Engineer: What is the target, and where does the binder sit?

Analyst: It is a serine/threonine protein kinase from Paenibacillus, possibly just one domain of it. A nanobody is modelled against a set of strands and the neighbouring helix and loop, where acidic and basic side chains mix. All structures and binding effects here are computed, and only experiments could confirm them.

Engineer: The target sequence is MEMFHFRGTADVIIARQRGRDIAKAIGFGLVDQTIVAYIISELAVKLHSPLSGRGYMVIRTIAGCREESKLGIEVRLFDQFHGLSRVQVSSLEKLVDDMDVIRDRAHGTVMTFRKWLVSPLHID

The starting nanobody is EVQLQASGGGLVQAGGSLRLSCAASRSISFSGRRGWYRQAPGKQRELVASIRVNGRAYYPDSVKGRFAISRDNAENTVYLQMNSLKPEDTAVYYCNTRNANFRDFWGQGTQVTVSS

Here is the predicted structure of the unmutated complex.
Amino acid sequence: MEMFHFRGTADVIIARQRGRDIAKAIGFGLVDQTIVAYIISELAVKLHSPLSGRGYMVIRTIAGCREESKLGIEVRLFDQFHGLSRVQVSSLEKLVDDMDVIRDRAHGTVMTFRKWLVSPLHID
Amino acid sequence: EVQLQASGGGLVQAGGSLRLSCAASRSISFSGRRGWYRQAPGKQRELVASIRVNGRAYYPDSVKGRFAISRDNAENTVYLQMNSLKPEDTAVYYCNTRNANFRDFWGQGTQVTVSS
């Protein structure tokens, strides 16, 4: 589990590269590594806004359920000032397997994005 | 607290079709993994279909090619089209939503009975 705060553009680059490296390490192919990096960049830019304040991102590997995928990558955003909405990230729905937006009084808005190494869909 | 309402069960002859639906309450902001499970008497509950936010679906071999899951994100509803039904498909069918913390929420079951 790795935590990222975004104080400048260098922080975005570091998080994107780390997310790509994690995806590669667990076995994602090049296209999916690029998608993970893109998702992280898009989300990090939205958290870095000079007007939105102090959000952070957590990137981790996840274990799947026995019926579906075994390994995946999860990106979570914690935006305590509620500056982000589902509409602002809706374009990412087509790129991810799981997406969730929860408003929580203790943590603000929490957004969760997941991509699973082995797609749950196998069309024969 | 998620409220799921499943409907569409009933009695059907072998080879027939049924369409199940499961509406989620409007208070749900979660659009993650949705699924259908079934449980026959004396057996464990088993997954029969799941669908991701991007529309990707999963089916176990026992129903692959006969069942089709779909979702309507605007209506917070998932559907299960069941074709070529067999007596062994007789079970109580449950719809499910799994949130970002891997917590499962269940609807009331709907009985599907397939007569030979």

Numbering runs sequentially along each chain, with no antibody scheme. Substitutions are always in the binder, and each step is compared with the best design so far, the parent sequence. What does R56Y/A57F in CDR2 do?

Analyst: It gives a large predicted loss. Binder R56 only grazes target D97, and A57 has no steady contact, yet the variant cannot be placed with confidence. The contacts don't explain why.

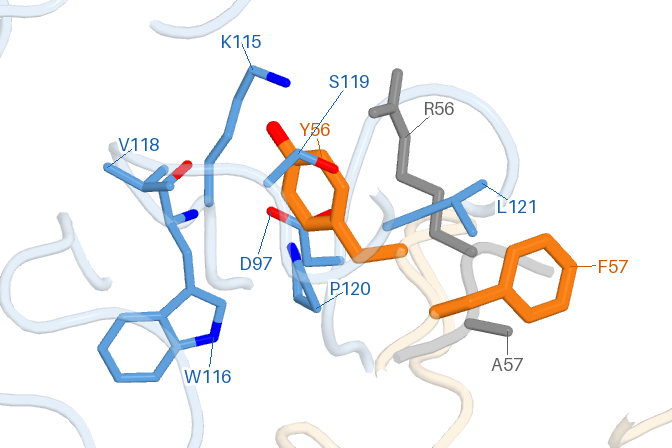
R56Y/A57F is overlaid on the parent's pose near target D97, K115 and W116, with old side chains gray, new ones orange and target residues blue. Each close-up shows one of several predicted models, with close polar atoms joined by dashes; only those that persist from model to model count as bonds in the text.

Engineer: And S31R/R52Y, across CDR1 and CDR2?

Analyst: It outperforms in silico and becomes the parent sequence. Where serine barely reached the target, R31 forms a salt bridge with target E93 and a backbone hydrogen bond with M99, despite the like charge of R86 nearby. Position 52 trades salt bridges to target E68 and D98 for a hydrogen bond to E68 and packing against E68, D97 and W116. Either substitution could be responsible.

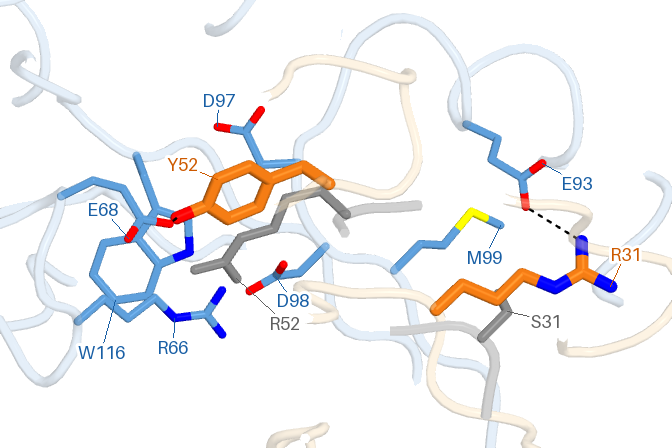
S31R/R52Y is shown with target E68, E93, M99 and W116.

Engineer: What about R31Y/Y59F?

Analyst: Predicted binding is weaker. Tyrosine at 31 keeps the backbone bond to target M99 and lies against R86, but gives up the E93 salt bridge, a plausible cost. F59 in CDR2 only brushes target D124.

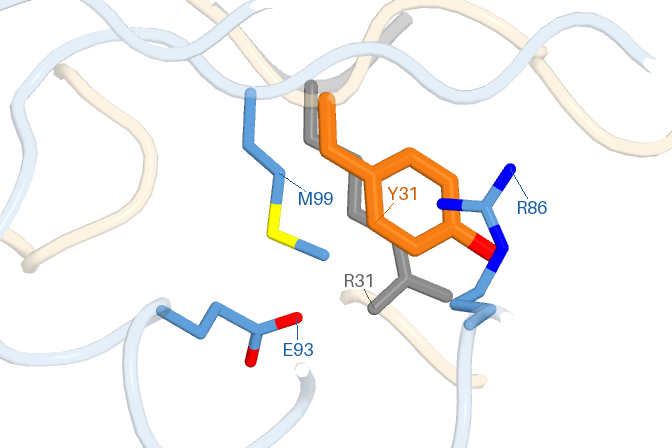
R31Y is shown with target R86, E93 and M99.

Engineer: Suppose serine returns, in R31S/A100V?

Analyst: That underperforms badly in silico. The bridge to target E93 disappears again, as does binder S29's backbone bond to R86. In CDR3, valine keeps alanine's backbone bond to target R114 and adds contact with T112. The arginine looks useful, though valine may share the blame.

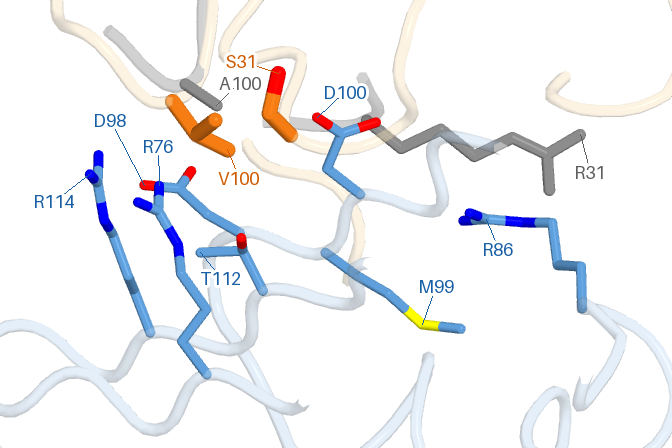
R31S/A100V is shown with target M99, D100, T112 and R114.

Engineer: How does R56V/Y58K fare?

Analyst: It is expected to be a much weaker binder, with no reliable pose. In this parent, R56 forms a salt bridge with target D97, bonds to the W116 backbone and rests on V118, while Y58 lies against E68 and V118. Valine cannot supply that charge or reach, and lysine lacks the flat ring.

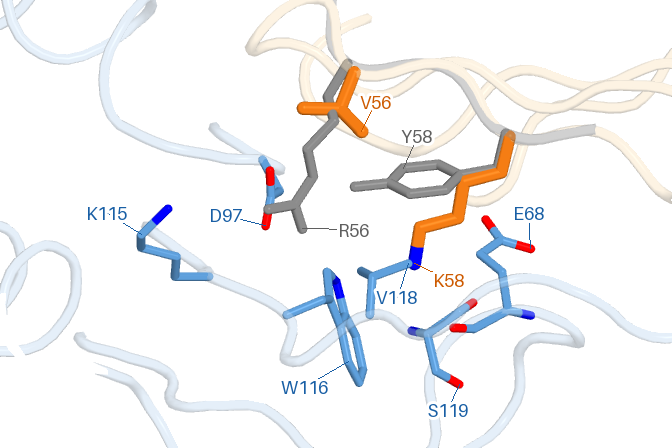
R56V/Y58K is overlaid on the parent's pose near target E68, D97, W116 and V118.

Engineer: And two isoleucines, Y52I/V53I?

Analyst: The predicted loss is large, and the binder's placement becomes uncertain. Y52 had spanned target E68, D97 and W116, with V53 nestled against E93, V96 and D97. Losing the ring or crowding the valine's space could each upset that fit.

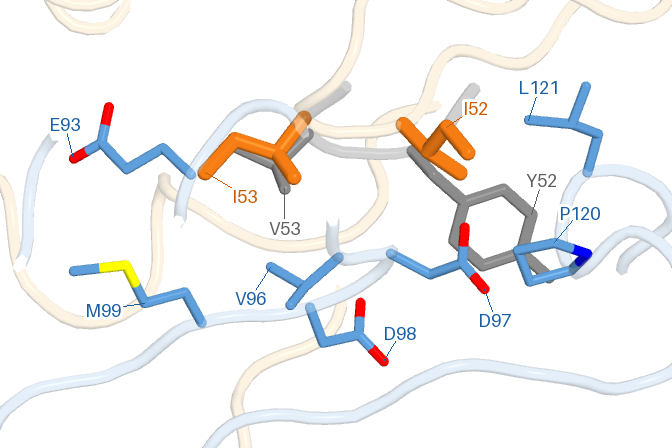
Y52I/V53I is shown with target E93, V96, D97 and D98.

Engineer: What happens with R56P/N101A?

Analyst: Predicted binding is far weaker, without a dependable pose. Binder N101 hardly touches target R76, so suspicion falls on proline, which removes the arginine's bridge to D97 and constrains the CDR2 backbone.

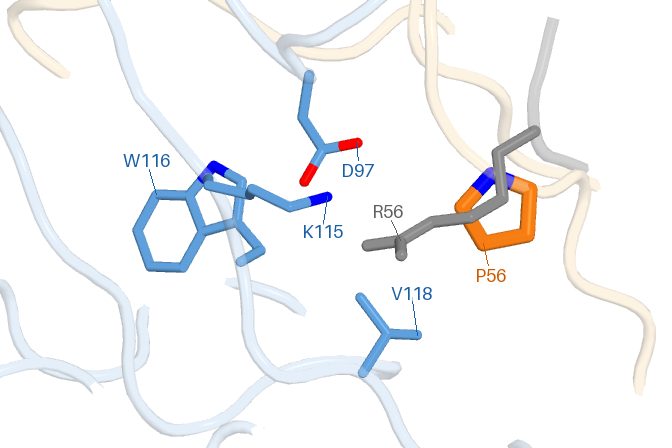
R56P is overlaid on the parent's pose near target D97, W116 and V118.

Engineer: What does I28G/Y52F give?

Analyst: A predicted gain, so both carry forward. F52 loses the hydrogen bond to target E68 but keeps the packing and extends it to C65 and V118, suggesting that the ring matters more than its hydroxyl. Binder R98 also gains a bond to the target G64 backbone. Position 28 has no steady contact either way, although glycine could affect CDR1's shape.

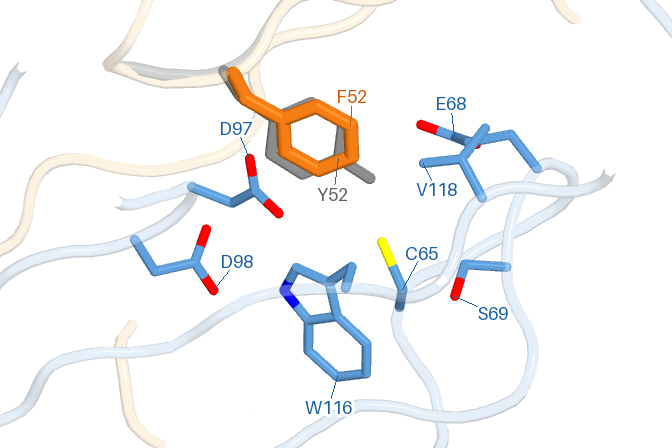
Y52F is shown with target C65, E68, D97, W116 and V118.

Engineer: How about G32K/F52V?

Analyst: It falls far behind in silico and has no convincing pose. Valine is probably too short to cover the phenylalanine's patch. Binder G32 sits beside target D97 and D98, where lysine seems a good charge match but may lack room.

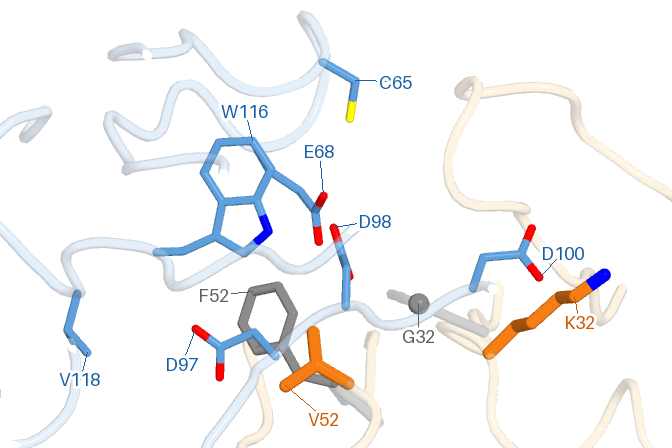
G32K/F52V is shown with target D97, D98, W116 and V118.

Engineer: And R31N/F52R, which restores the original residue at 52?

Analyst: Predicted binding drops sharply. R52 recovers its salt bridges to target E68 and D98 but doesn't pack against C65 or V118. N31 offers E93 only a neutral hydrogen bond, and binder S29 and F30 lose their bonds to target D100. The recovered bridges apparently cannot compensate.

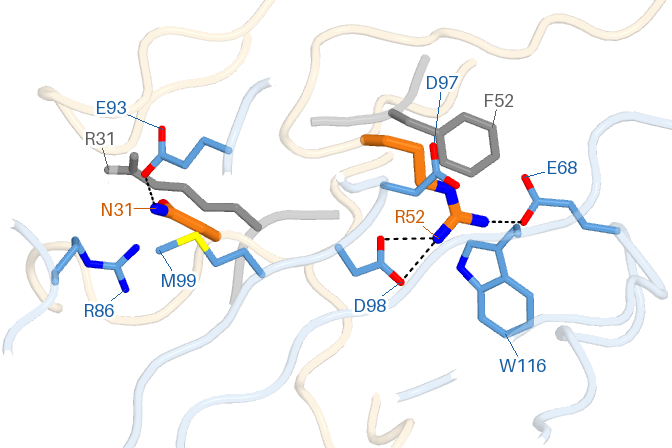
R31N/F52R is shown with target E68, E93, D98 and W116.

Engineer: What comes of S50N/F102Y?

Analyst: A large predicted loss, with no trustworthy pose. Binder S50 had hydrogen-bonded to target E68, and F102 in CDR3 lay against G64, R114 and W116. Both replacements are bigger, so crowding at either site is possible.

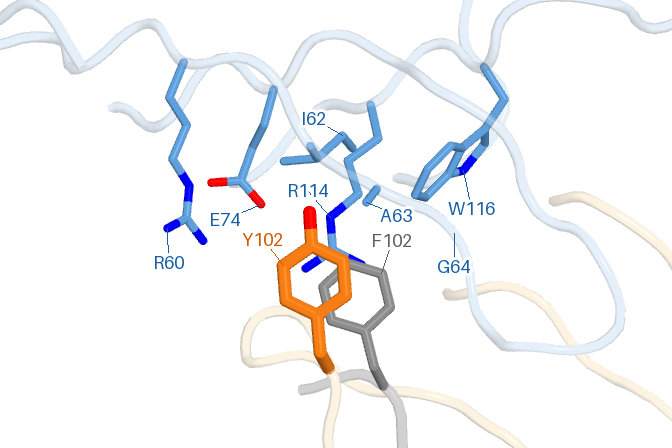
F102Y is shown with target G64, R114 and W116.

Engineer: How does N54G/Y59I compare?

Analyst: It is expected to be a stronger binder and is the new parent sequence. Asparagine's packing on target K94 and V96 and its bond to D97 go, while G54 bonds to V96 backbone to backbone. Glycine may let CDR2 turn more comfortably there. I59 only skims target H122 and D124, but its share can't be separated out.

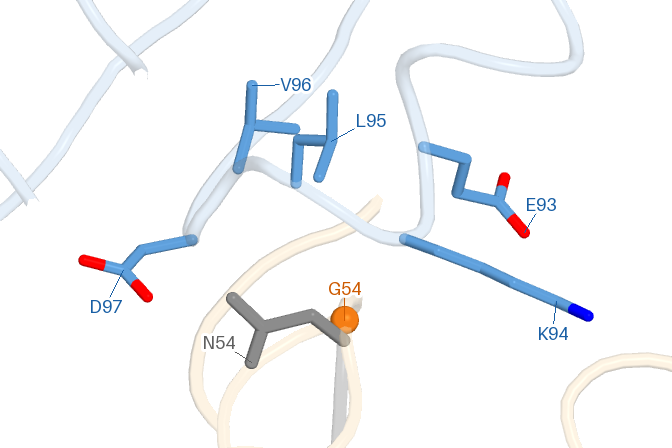
N54G is shown with target K94, V96 and D97.

Engineer: What about R56S/R98K?

Analyst: It underperforms heavily in silico, and no pose is reliable. R56 by now bridges both target D32 and D97, which serine cannot do. Lysine keeps the charge at 98 but may not reproduce arginine's bond to the target G64 backbone or its packing along R66.

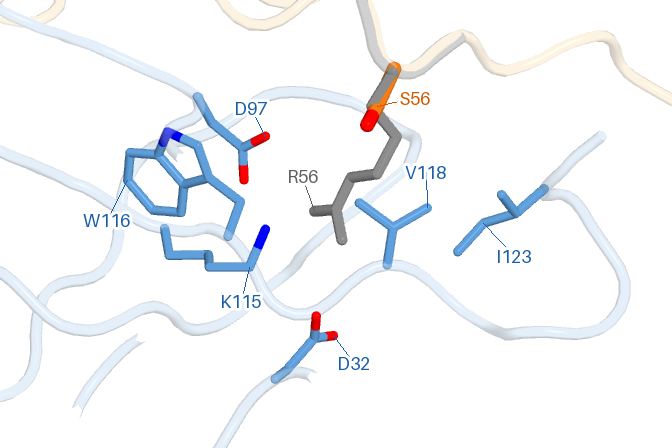
R56S is overlaid on the parent's pose near target D32, D97 and W116.

Engineer: And more aromatic bulk, with I59F/N96W?

Analyst: Predicted binding is much weaker. F59 settles against target D124, and W96 in CDR3 just reaches R66. Meanwhile binder R33 and Y37 lose their salt bridge and hydrogen bond to target E67, so the added bulk may disturb that loop's fit.

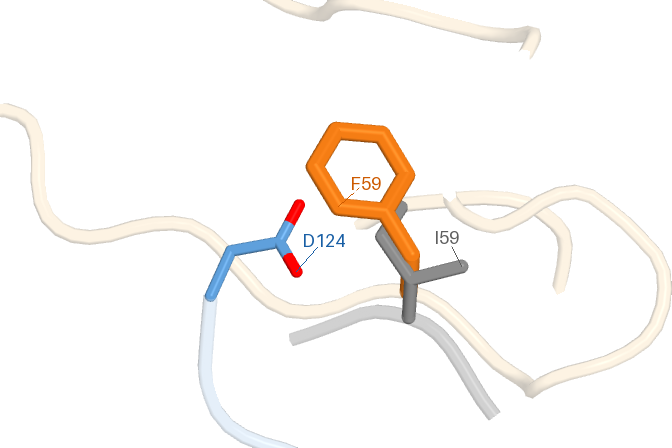
I59F is shown with target D124.

Engineer: What does G32S/R98I do?

Analyst: It brings a large predicted loss. S32 gains contact with target D98, but isoleucine drops the G64 bond and barely meets R66. Binder Y37 also loses contacts with R66 and E67. Relieving the like-charge pairing with R66 seems not to repay that lost support.

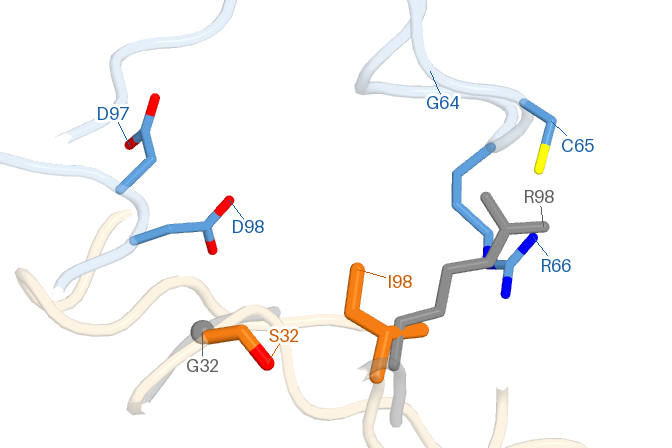
G32S/R98I is shown with target G64, R66 and D98.

Engineer: How does V53Y/Y58N turn out?

Analyst: It is expected to be a far weaker binder. Y53 keeps the backbone bond to target D97 and hydrogen-bonds to E93, but no longer packs on V96, and binder R31 loses its E93 bridge. The tyrosine may be displacing it. N58 still touches target E68 but lets go of H122.

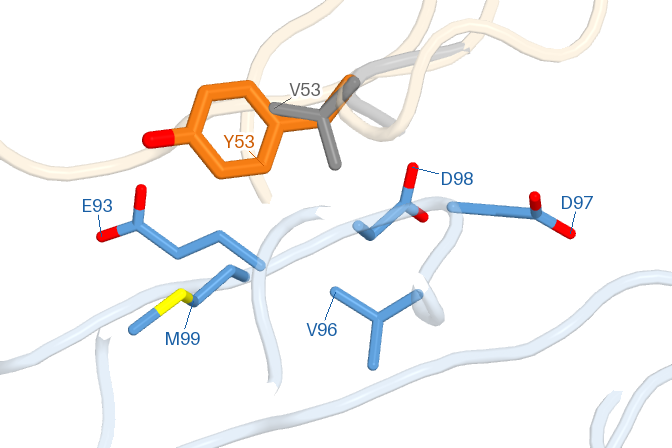
V53Y is shown with target E93, V96, D97 and M99.

Engineer: And the small changes S50A/G54S?

Analyst: The predicted loss is large. Alanine cannot make serine's hydrogen bond to target E68, and binder R33 and Y37 lose their hold on E67. S54 keeps the V96 backbone bond and adds contact with K94, so the missing hydroxyl at 50 is the more visible cost, though glycine's flexibility may matter too.

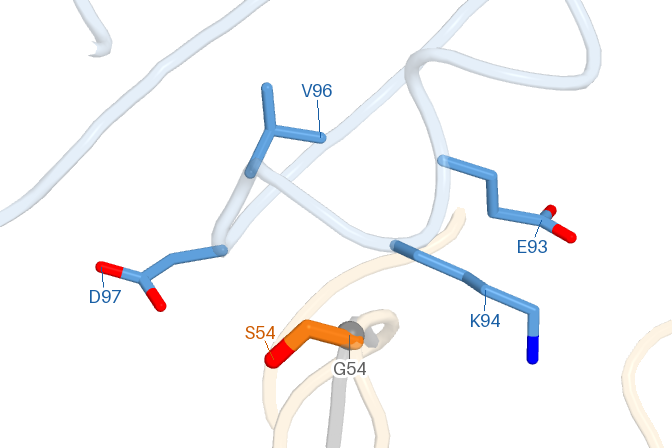
G54S is shown with target K94, V96 and D97.

Engineer: What about N96R/D104T in CDR3?

Analyst: It underperforms by a wide margin in silico. R96 makes a new salt bridge to target E67, but binder R33 loses its own, and threonine removes D104's bridge to target R66. The new pairing seems merely to replace an old one while another is sacrificed.

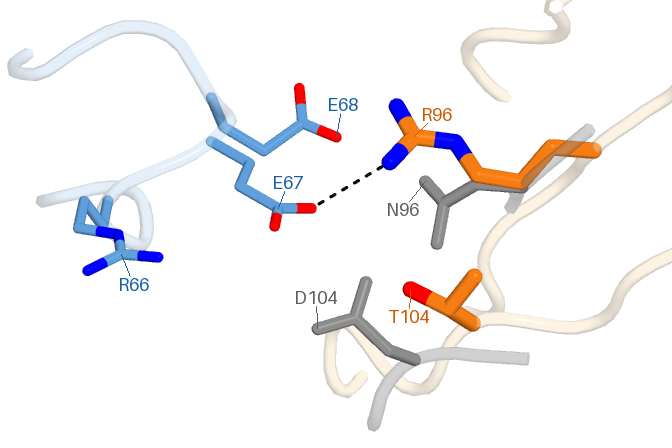
N96R/D104T is shown with target R66, E67 and E68.

Engineer: And S29I/Y58T?

Analyst: Predicted binding is far weaker, with the pose in doubt. Isoleucine has no hydroxyl to stand in for S29's bond to target D100. Threonine is probably too short to follow Y58, which packs against E68 and H122 and hydrogen-bonds to the histidine.

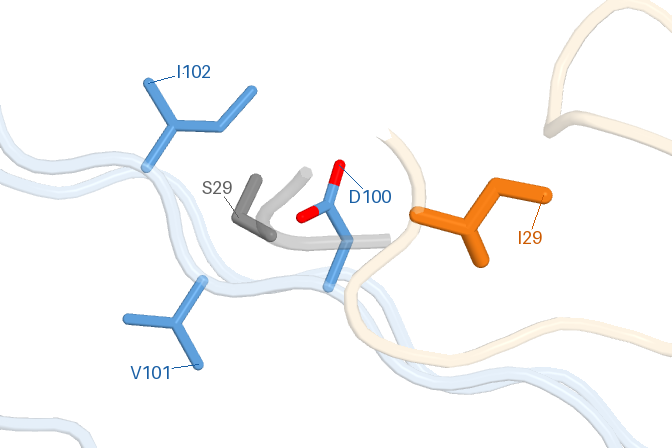
S29I is overlaid on the parent's pose near target D100, V101 and I102.

Engineer: Which design comes out best overall?

Analyst: The one carrying I28G/S31R/R52F/N54G/Y59I. It is expected to be a much stronger binder than the start, and its modelled interface is confident.

Its sequence is EVQLQASGGGLVQAGGSLRLSCAASRSGSFRGRRGWYRQAPGKQRELVASIFVGGRAYIPDSVKGRFAISRDNAENTVYLQMNSLKPEDTAVYYCNTRNANFRDFWGQGTQVTVSS

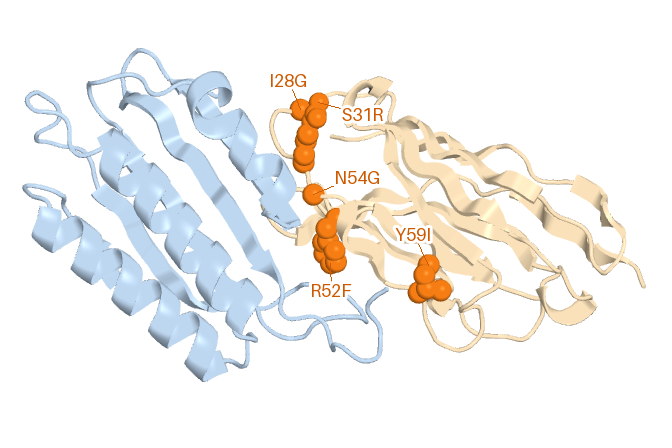
The whole final complex is shown with the target pale blue, the binder pale orange and side chains that differ from the start as orange spheres.

Engineer: So what does this target want from a binder?

Analyst: Substitutions came in pairs, so individual preferences are inferences. The predictions favor phenylalanine at binder 52, against target C65, W116 and V118, with other rings at 58 and 102. They favor arginine at 31 for target E93 and at 56 for D32 and D97. A compact valine at 53 and glycine at 54 suit the backbone bonds to target D97 and V96, and serines at 29 and 50 suit D100 and E68. The target's G64 to E68 loop is held by binder R33, Y37, R98 and D104.

They argue against replacing R56, trading the ring at 52 for a branched or charged side chain, shortening Y58, or enlarging positions 32 and 53. New contacts are best avoided when they come at the expense of the existing network around target E67 and E93.